The site on this NodB homology domain-containing protein posed a problem of mixed chemistry. Aromatic side chains lay among histidines and acidic residues, many of them on loops, so a binder had to cover nonpolar rings without leaving the neighbouring polar groups buried and unpaired.

Target sequence: MRWSTFLPVGALVALGRAIPTPSKRLPTRDLYPNNYGPNNNYPNDYYPNQDTSSSSGSSPYLRRAVPTGLIINHCTTPGIVALTFDDGPYIYTTQLLDKLASFSPPIHATFFVNGANWVSAIDDESTPYPGILRRMLSEGHQIASHTWSHLDLTTASTAQRVEQVTKLEDVLLRVVRVKPKYIRPPYATCENGCLEDLEGMGYHVVNFDLDTKDYENDSESGIQVSVNKFNSELGSNPATDSAIVLSHDVHRWTVERLVDEMVGTVRARGFRTGTVGECLGDPESGWYA

Starting minibinder, 63 residues: MMTLQEYEPGAGVLLRRTLGLGMPDQFAALMEIAELDSDDERIAAFERFLREIPRDKLSRAMI

In silico complex, binder last:
Amino acid sequence: MRWSTFLPVGALVALGRAIPTPSKRLPTRDLYPNNYGPNNNYPNDYYPNQDTSSSSGSSPYLRRAVPTGLIINHCTTPGIVALTFDDGPYIYTTQLLDKLASFSPPIHATFFVNGANWVSAIDDESTPYPGILRRMLSEGHQIASHTWSHLDLTTASTAQRVEQVTKLEDVLLRVVRVKPKYIRPPYATCENGCLEDLEGMGYHVVNFDLDTKDYENDSESGIQVSVNKFNSELGSNPATDSAIVLSHDVHRWTVERLVDEMVGTVRARGFRTGTVGECLGDPESGWYA
Amino acid sequence: MMTLQEYEPGAGVLLRRTLGLGMPDQFAALMEIAELDSDDERIAAFERFLREIPRDKLSRAMI
């Protein structure tokens, strides 16, 4: 038996292989090695309290609009921890939504979704995924873009970047009637004209300043590494500190354990949660075009 | 027949990403695992692949 269906047709033809539909699931991430490394080479120059003074005189204070054309790595509102989830929706996303709603007060997060990544068609109404996307909005979460198929935008052409962005926009407009204004670039990289192209499409480009490494630690015993990393890297002073947290709702132990531990630490240290838009001082009307 | 998602949730993702990121040794290894005849052989080989892949390559492919 062979693995199938999530490879590009051109790649399968080039390799001369047919990948049949499988009948069983593999054991997963309890056994894979942990990998660590920073992936935060992007500057963030968004500042709260910036005075943009008008020629008419005494405008002493104006918050800056959320920027385009640069990477946003940090919140501008202190005391907010923005929990974010990439690569979904997937088989664990319903459980995550139930968990976020069960907290008192409820947690509102940001989902950087793909159109065809772990799930090949998020707009297939015969599956739970369109309903999951609708729940994200109705339950107060932010939907943002992670591109159509998780293409590396740094090495992509402008035409490929436009295709990756617009294919996802079209699906989200059909399913949930929104077009996102926030994007996280796949692989946390957006160079070689990527920022300019995304600016031209009106996107705020958001990375993170706290990487949980959940994608390296997706096992019952391994997820403690991600818990420890979160606890060591989150600040202790909500009057000045904040975070944009990278995690992935495609991983079982992110959903089953890491989220509870993160919320526990956030609240024990006096932080609150919020969406990326909220942590940037952007009202909900600014999250969508 | 089994999809990569049904067989191993991460295997299909890793195949596409190792191809797209230019990791030819890892892509070739995953394709060889896909050619194995039994589910037990594929499971064991994929588990070994995950243990042996350099950590920086796993991180790059999965972030």

All structures and effects on binding described here came from computation, and none was measured in an experiment. The starting binder met the target through helices 1, 2 and 4 and its C-terminal residue. Each mutant was made from, and compared with, the best design so far, termed the baseline.

## Mutant L58S

Binder L58, in helix 4, had no consistent contact with the target. Its replacement by serine was predicted to be severely damaging, and the baseline was kept. The mutant could not be placed reliably on the target. The leucine may have supported the packing of helix 4 within the binder, a role that a small polar residue would fill poorly.

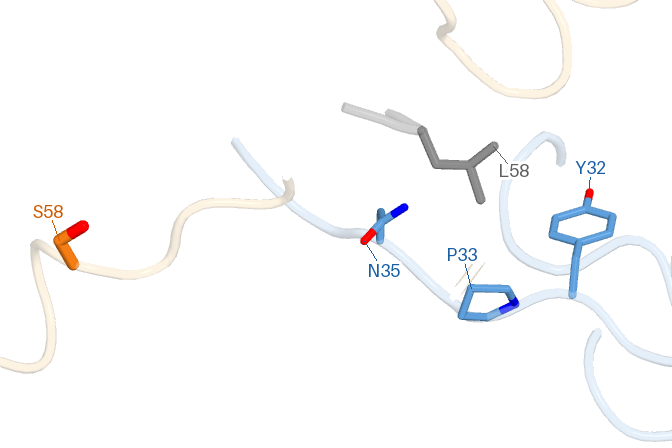
L58S is overlaid on the baseline pose near target Y32, P33 and N35, with the old side chain in gray, the new one in orange and target residues in blue. The close-ups each come from a single predicted structure, whose polar contacts are dashed; the text counts only contacts that most of the models share.

## Mutant R16S

Serine replaced binder R16, a helix 1 residue that hydrogen-bonded to the backbone of target N117. The replacement was predicted to be tolerated but brought no clear gain and was not retained. The pose shifted, and S16 found no lasting partner, which suggested that the arginine's hydrogen bond was dispensable.

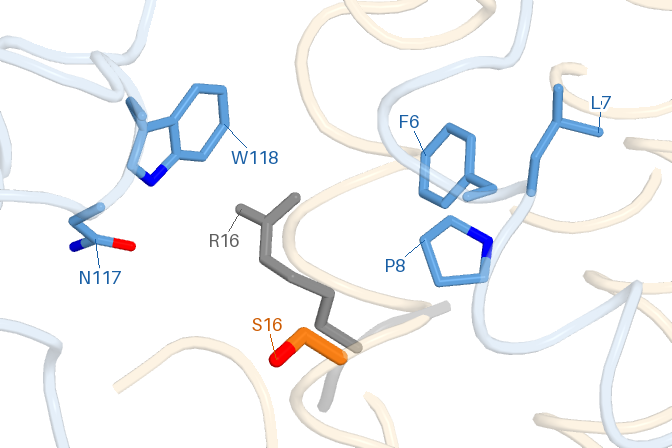
R16S is shown with target F6, L7, P8, N117 and W118.

## Mutant R16L

The same arginine, with its bond to the target N117 backbone, was next exchanged for leucine. Predicted binding was much weaker, and R16 stayed. In a shifted pose, L16 rested against target L7 and L12. Because serine had also lost the hydrogen bond, the penalty probably arose from leucine itself, whose nonpolar side chain may have favored a less suitable arrangement of the two proteins.

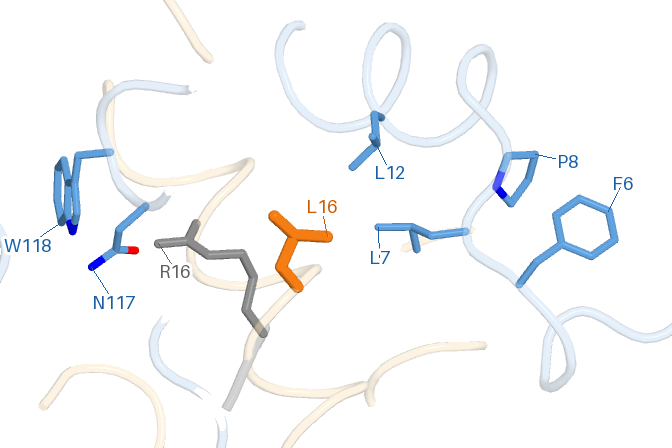
R16L is shown with target F6, L7, P8, L12, N117 and W118.

## Mutant E8F

Binder E8, in helix 1, had no regular partner on the target. With phenylalanine in its place, predicted binding was essentially unchanged, and the baseline stood. The binder adopted a different pose, yet the new ring also formed no persistent contact, so the added nonpolar surface apparently went unused.

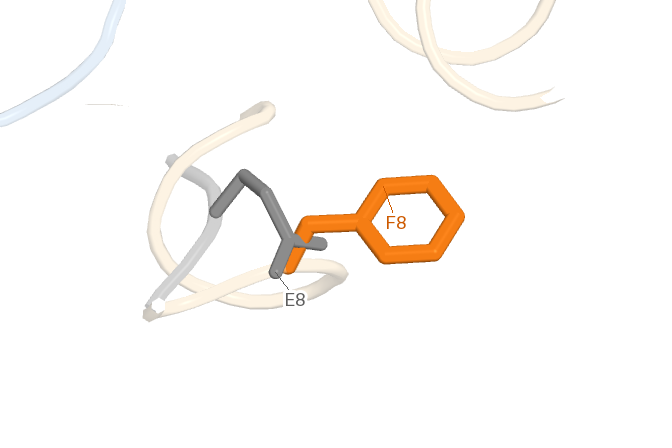
E8F is shown with the baseline binder overlaid on the new pose and no target residue close enough to draw.

## Mutant F46G

Glycine replaced binder F46, a helix 3 residue that did not consistently touch the target. The mutant was a far poorer predicted binder and was discarded. It took up a different pose, with G46 likewise unengaged. Removing a large ring and adding backbone flexibility may have weakened the binder's own core.

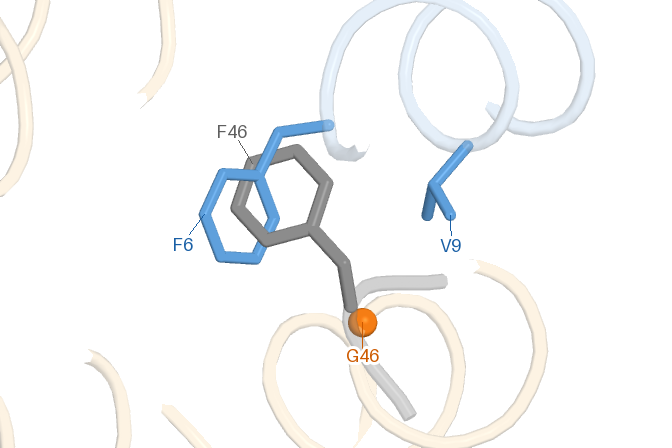
F46G is shown near target F6 and V9, with the baseline binder overlaid on the new pose.

## Mutant R42L

Binder R42, also in helix 3 and without a stable target contact, was changed to leucine. The predicted effect was negative, so arginine was kept. L42 gained no partner, but the pose shifted. Binder L21 now met target D152, while binder S59 lost its hydrogen bond to target K213 and binder I63 lost its packing against target L246. The cost therefore appeared to be indirect.

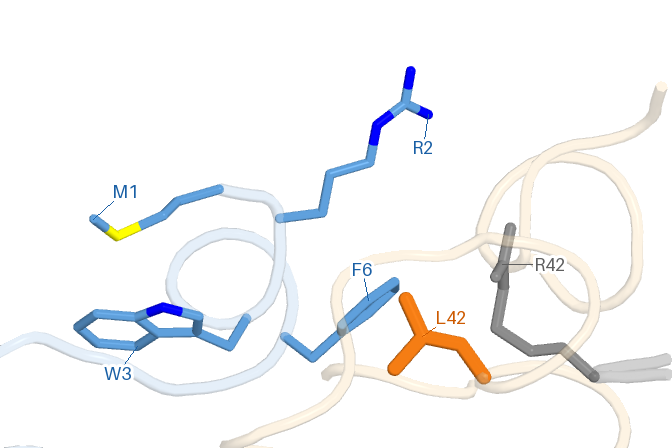
R42L is shown with target M1, R2, W3 and F6.

## Mutant L58Q

Glutamine was placed at binder position 58, where the helix 4 leucine still lacked a regular target contact. This mutant was expected to be a much weaker binder and was not pursued. No dependable pose emerged. Glutamine is larger than serine and suits helices better, so the shared result pointed to a need for leucine's nonpolar character or shape.

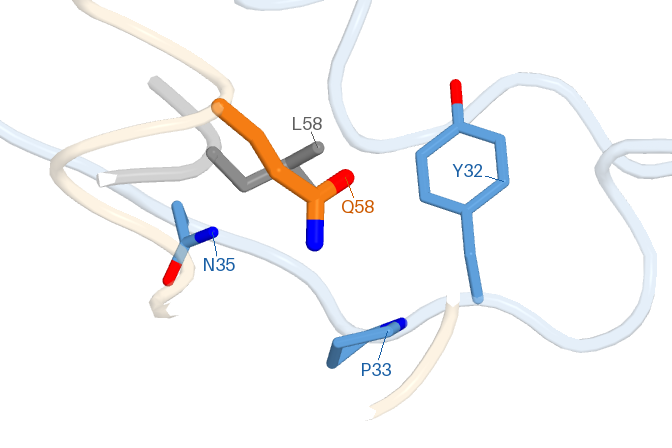
L58Q is overlaid on the baseline pose near target Y32, P33 and N35.

## Mutant P54Y

Binder P54 lay in the loop before helix 4 and had no sustained contact with the target. Tyrosine there had a strongly negative predicted effect, leaving the baseline in place. The binding geometry became uncertain. Contacts offered no explanation, although proline's restricted backbone may have helped to orient the following helix.

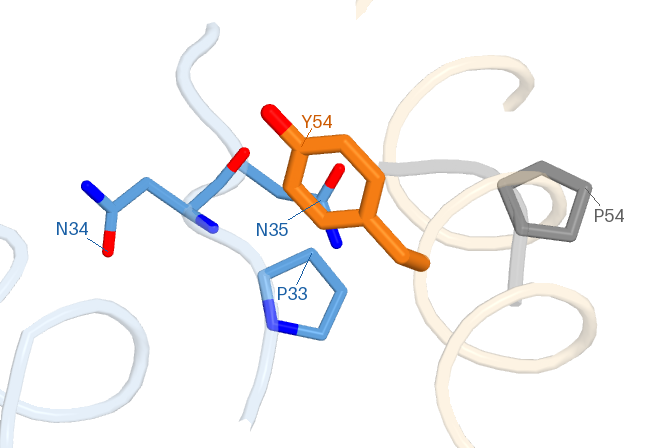
P54Y is overlaid on the baseline pose near target P33, N34 and N35.

## Mutant L19P

Proline replaced binder L19, a helix 1 residue with no consistent target partner. Predicted binding was far weaker, and leucine was retained. The mutant had no well-defined position on the target. Proline lacks the amide hydrogen needed for helical hydrogen bonding and probably distorted a helix that supplied much of the interface.

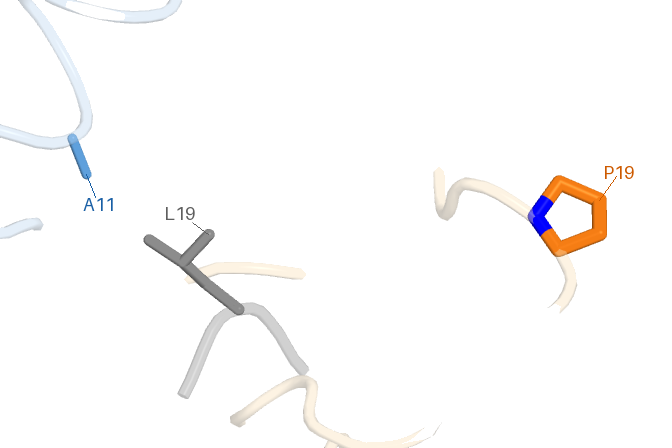
L19P is overlaid on the baseline pose near target A11.

## Mutant G12A

Binder G12, in helix 1, made no lasting contact with the target and was changed to alanine. The replacement was predicted to be advantageous, and this mutant became the baseline. The new methyl group packed against target F6. As the pose shifted, binder L15 also reached target F6, binder F27 met target L7, and the backbone of binder Q5 hydrogen-bonded to target Y90. The bond from binder S59 to target K213 was lost. Alanine may have both steadied the helix and offered a small nonpolar surface to the aromatic ring.

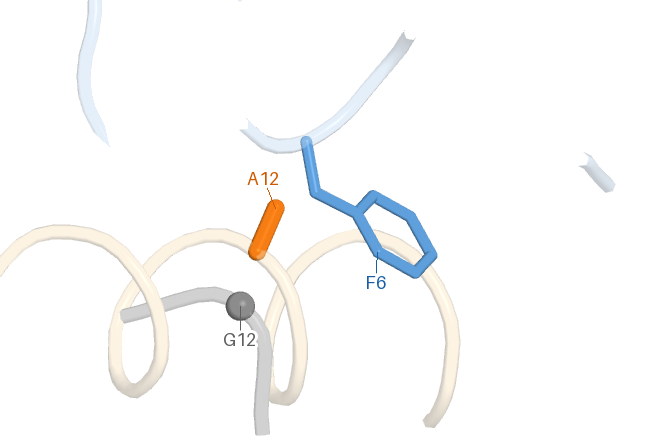
G12A is shown with target F6.

## Mutant L58H

In the G12A baseline, binder L58 lay against target E216. Histidine at this helix 4 position gave a much poorer predicted binder and was rejected. No reliable complex was obtained. Serine, glutamine and histidine had thus fared alike, whether or not the leucine touched the target beforehand, consistent with an aliphatic side chain holding helix 4 in place.

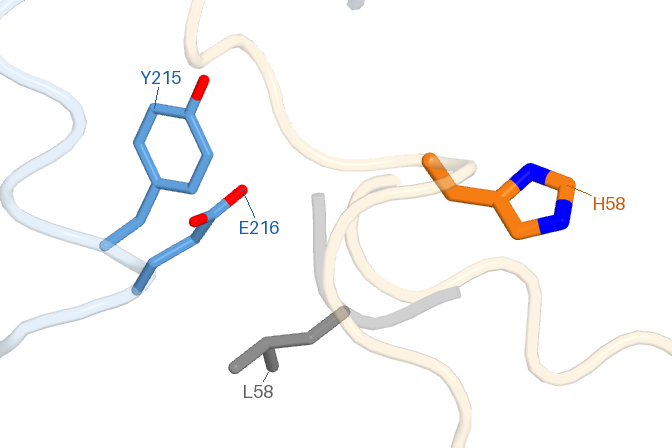
L58H is overlaid on the baseline pose near target Y215 and E216.

## Mutant R17D

Aspartate replaced binder R17 in helix 1. The arginine had formed a salt bridge with target D87, hydrogen-bonded to target N117 and H150, and packed against target H150 and Y187. The replacement was predicted to be highly damaging and was dropped. The mutant's placement was unresolved. Aspartate was probably too short to reproduce these interactions, and its negative charge would be expected to repel target D87.

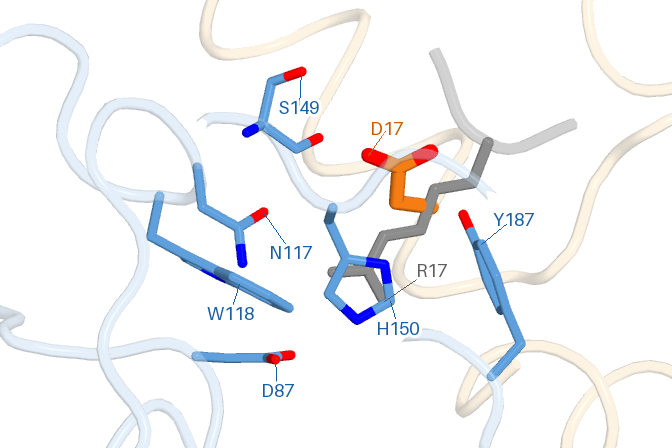
R17D is overlaid on the baseline pose among target D87, N117, W118, S149, H150 and Y187.

## Mutant M62Y

Binder M62, in helix 4, sat against target W118 and Y215. The tyrosine mutant was expected to be a weaker binder, so methionine remained. Y62 kept both partners and added target H251, and binder L19 reached target I19. However, the shifted pose broke the backbone hydrogen bonds from binder Q5 to target Y90 and from binder I63 to target H248, and separated binder F27 from target L15. The rigid ring may have fitted only at the expense of contacts that flexible methionine allowed.

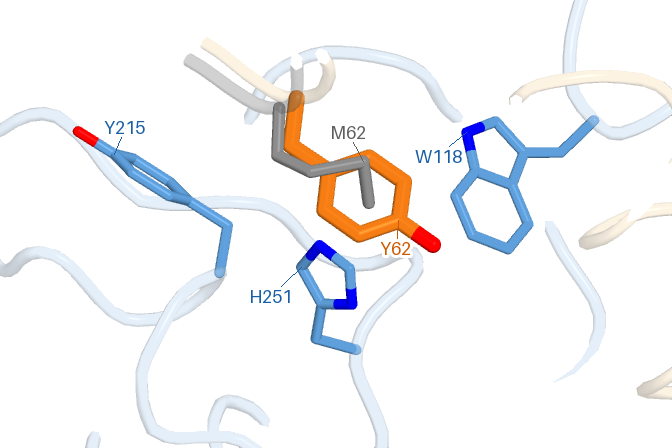
M62Y is shown with target W118, Y215 and H251.

## Mutant L15G

Glycine replaced binder L15, which projected from helix 1 onto target F6. The predicted effect was strongly negative, and the baseline was unchanged. No trustworthy pose was found. Lost nonpolar packing and a less stable helix were both plausible causes, and this mutant could not distinguish between them.

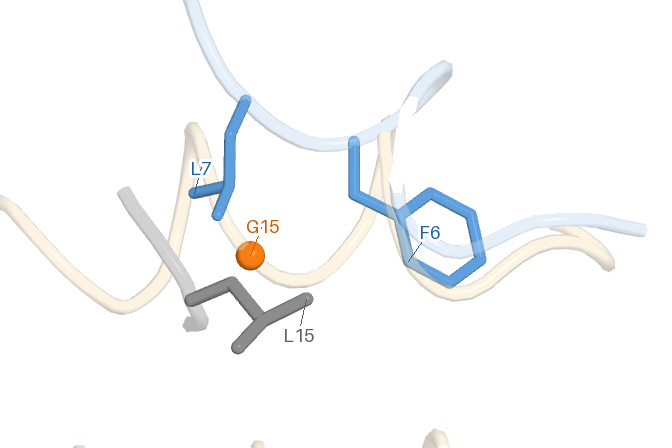
L15G is overlaid on the baseline pose near target F6 and L7.

## Mutant P9D

Binder P9, in helix 1, rested against target Y90 and W118 and was changed to aspartate. Predicted binding was stronger, and the replacement was carried forward with G12A. D9 still packed against target Y90 and now also hydrogen-bonded to it, but no longer touched target W118. The pose shifted, and binder R55 gained a hydrogen bond to the target E216 backbone. Binder Q5, L15 and F27 lost their respective contacts with target Y90, F6 and L7. A carboxylate can pair with a tyrosine hydroxyl and is often favorable near the start of a helix, and either property may have contributed.

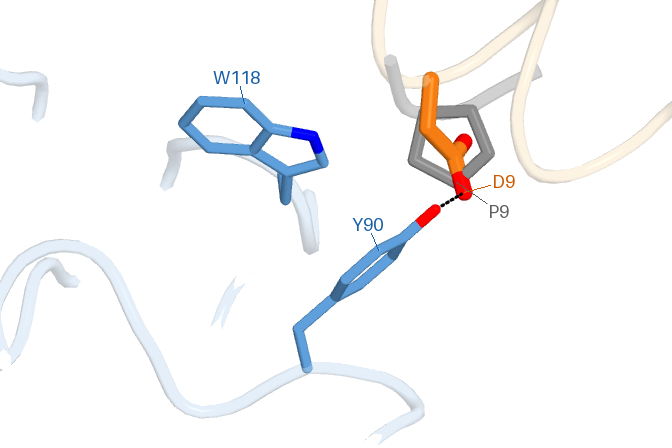
P9D is shown with target Y90 and W118.

## Final design and preferences of the site

The best design combined G12A and P9D. It was a far better predicted binder than the starting sequence, and its interface was modelled with confidence.

Final sequence: MMTLQEYEDGAAVLLRRTLGLGMPDQFAALMEIAELDSDDERIAAFERFLREIPRDKLSRAMI

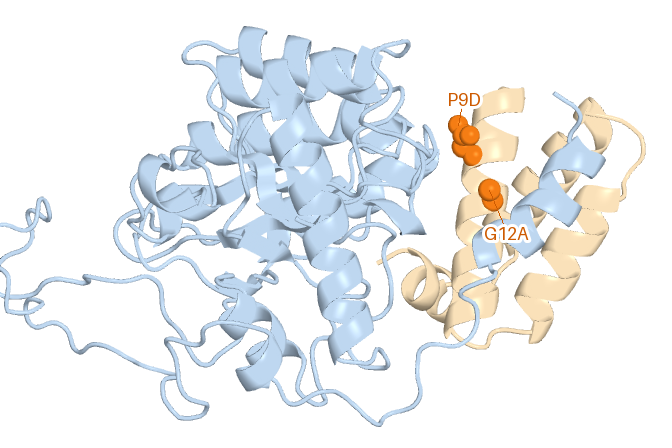
The final complex is shown with the target in pale blue, the binder in pale orange and the side chains introduced by G12A and P9D as orange spheres.

The predictions favored an interface built on binder helix 1, with arginine at position 17 pairing with target D87 and hydrogen-bonding to N117 and H150. They preferred alanine to glycine at position 12, against target F6, and aspartate to proline at position 9, beside target Y90. In helix 4, flexible methionine at position 62 suited target W118 and Y215 better than tyrosine did, and leucine at position 58 was preferred to every polar residue tried. Binder V13 covered target W118, binder L21 and I63 covered target Y187, and binder S59 hydrogen-bonded to target E216, although these positions were never varied.

The predictions disfavored a negative charge at binder position 17, leucine at position 16 (where serine was tolerated), and the helix-disrupting replacements L15G and L19P. They also favored keeping binder R42, F46 and P54 over the alternatives tried, probably because these residues supported the fold that presented the interface.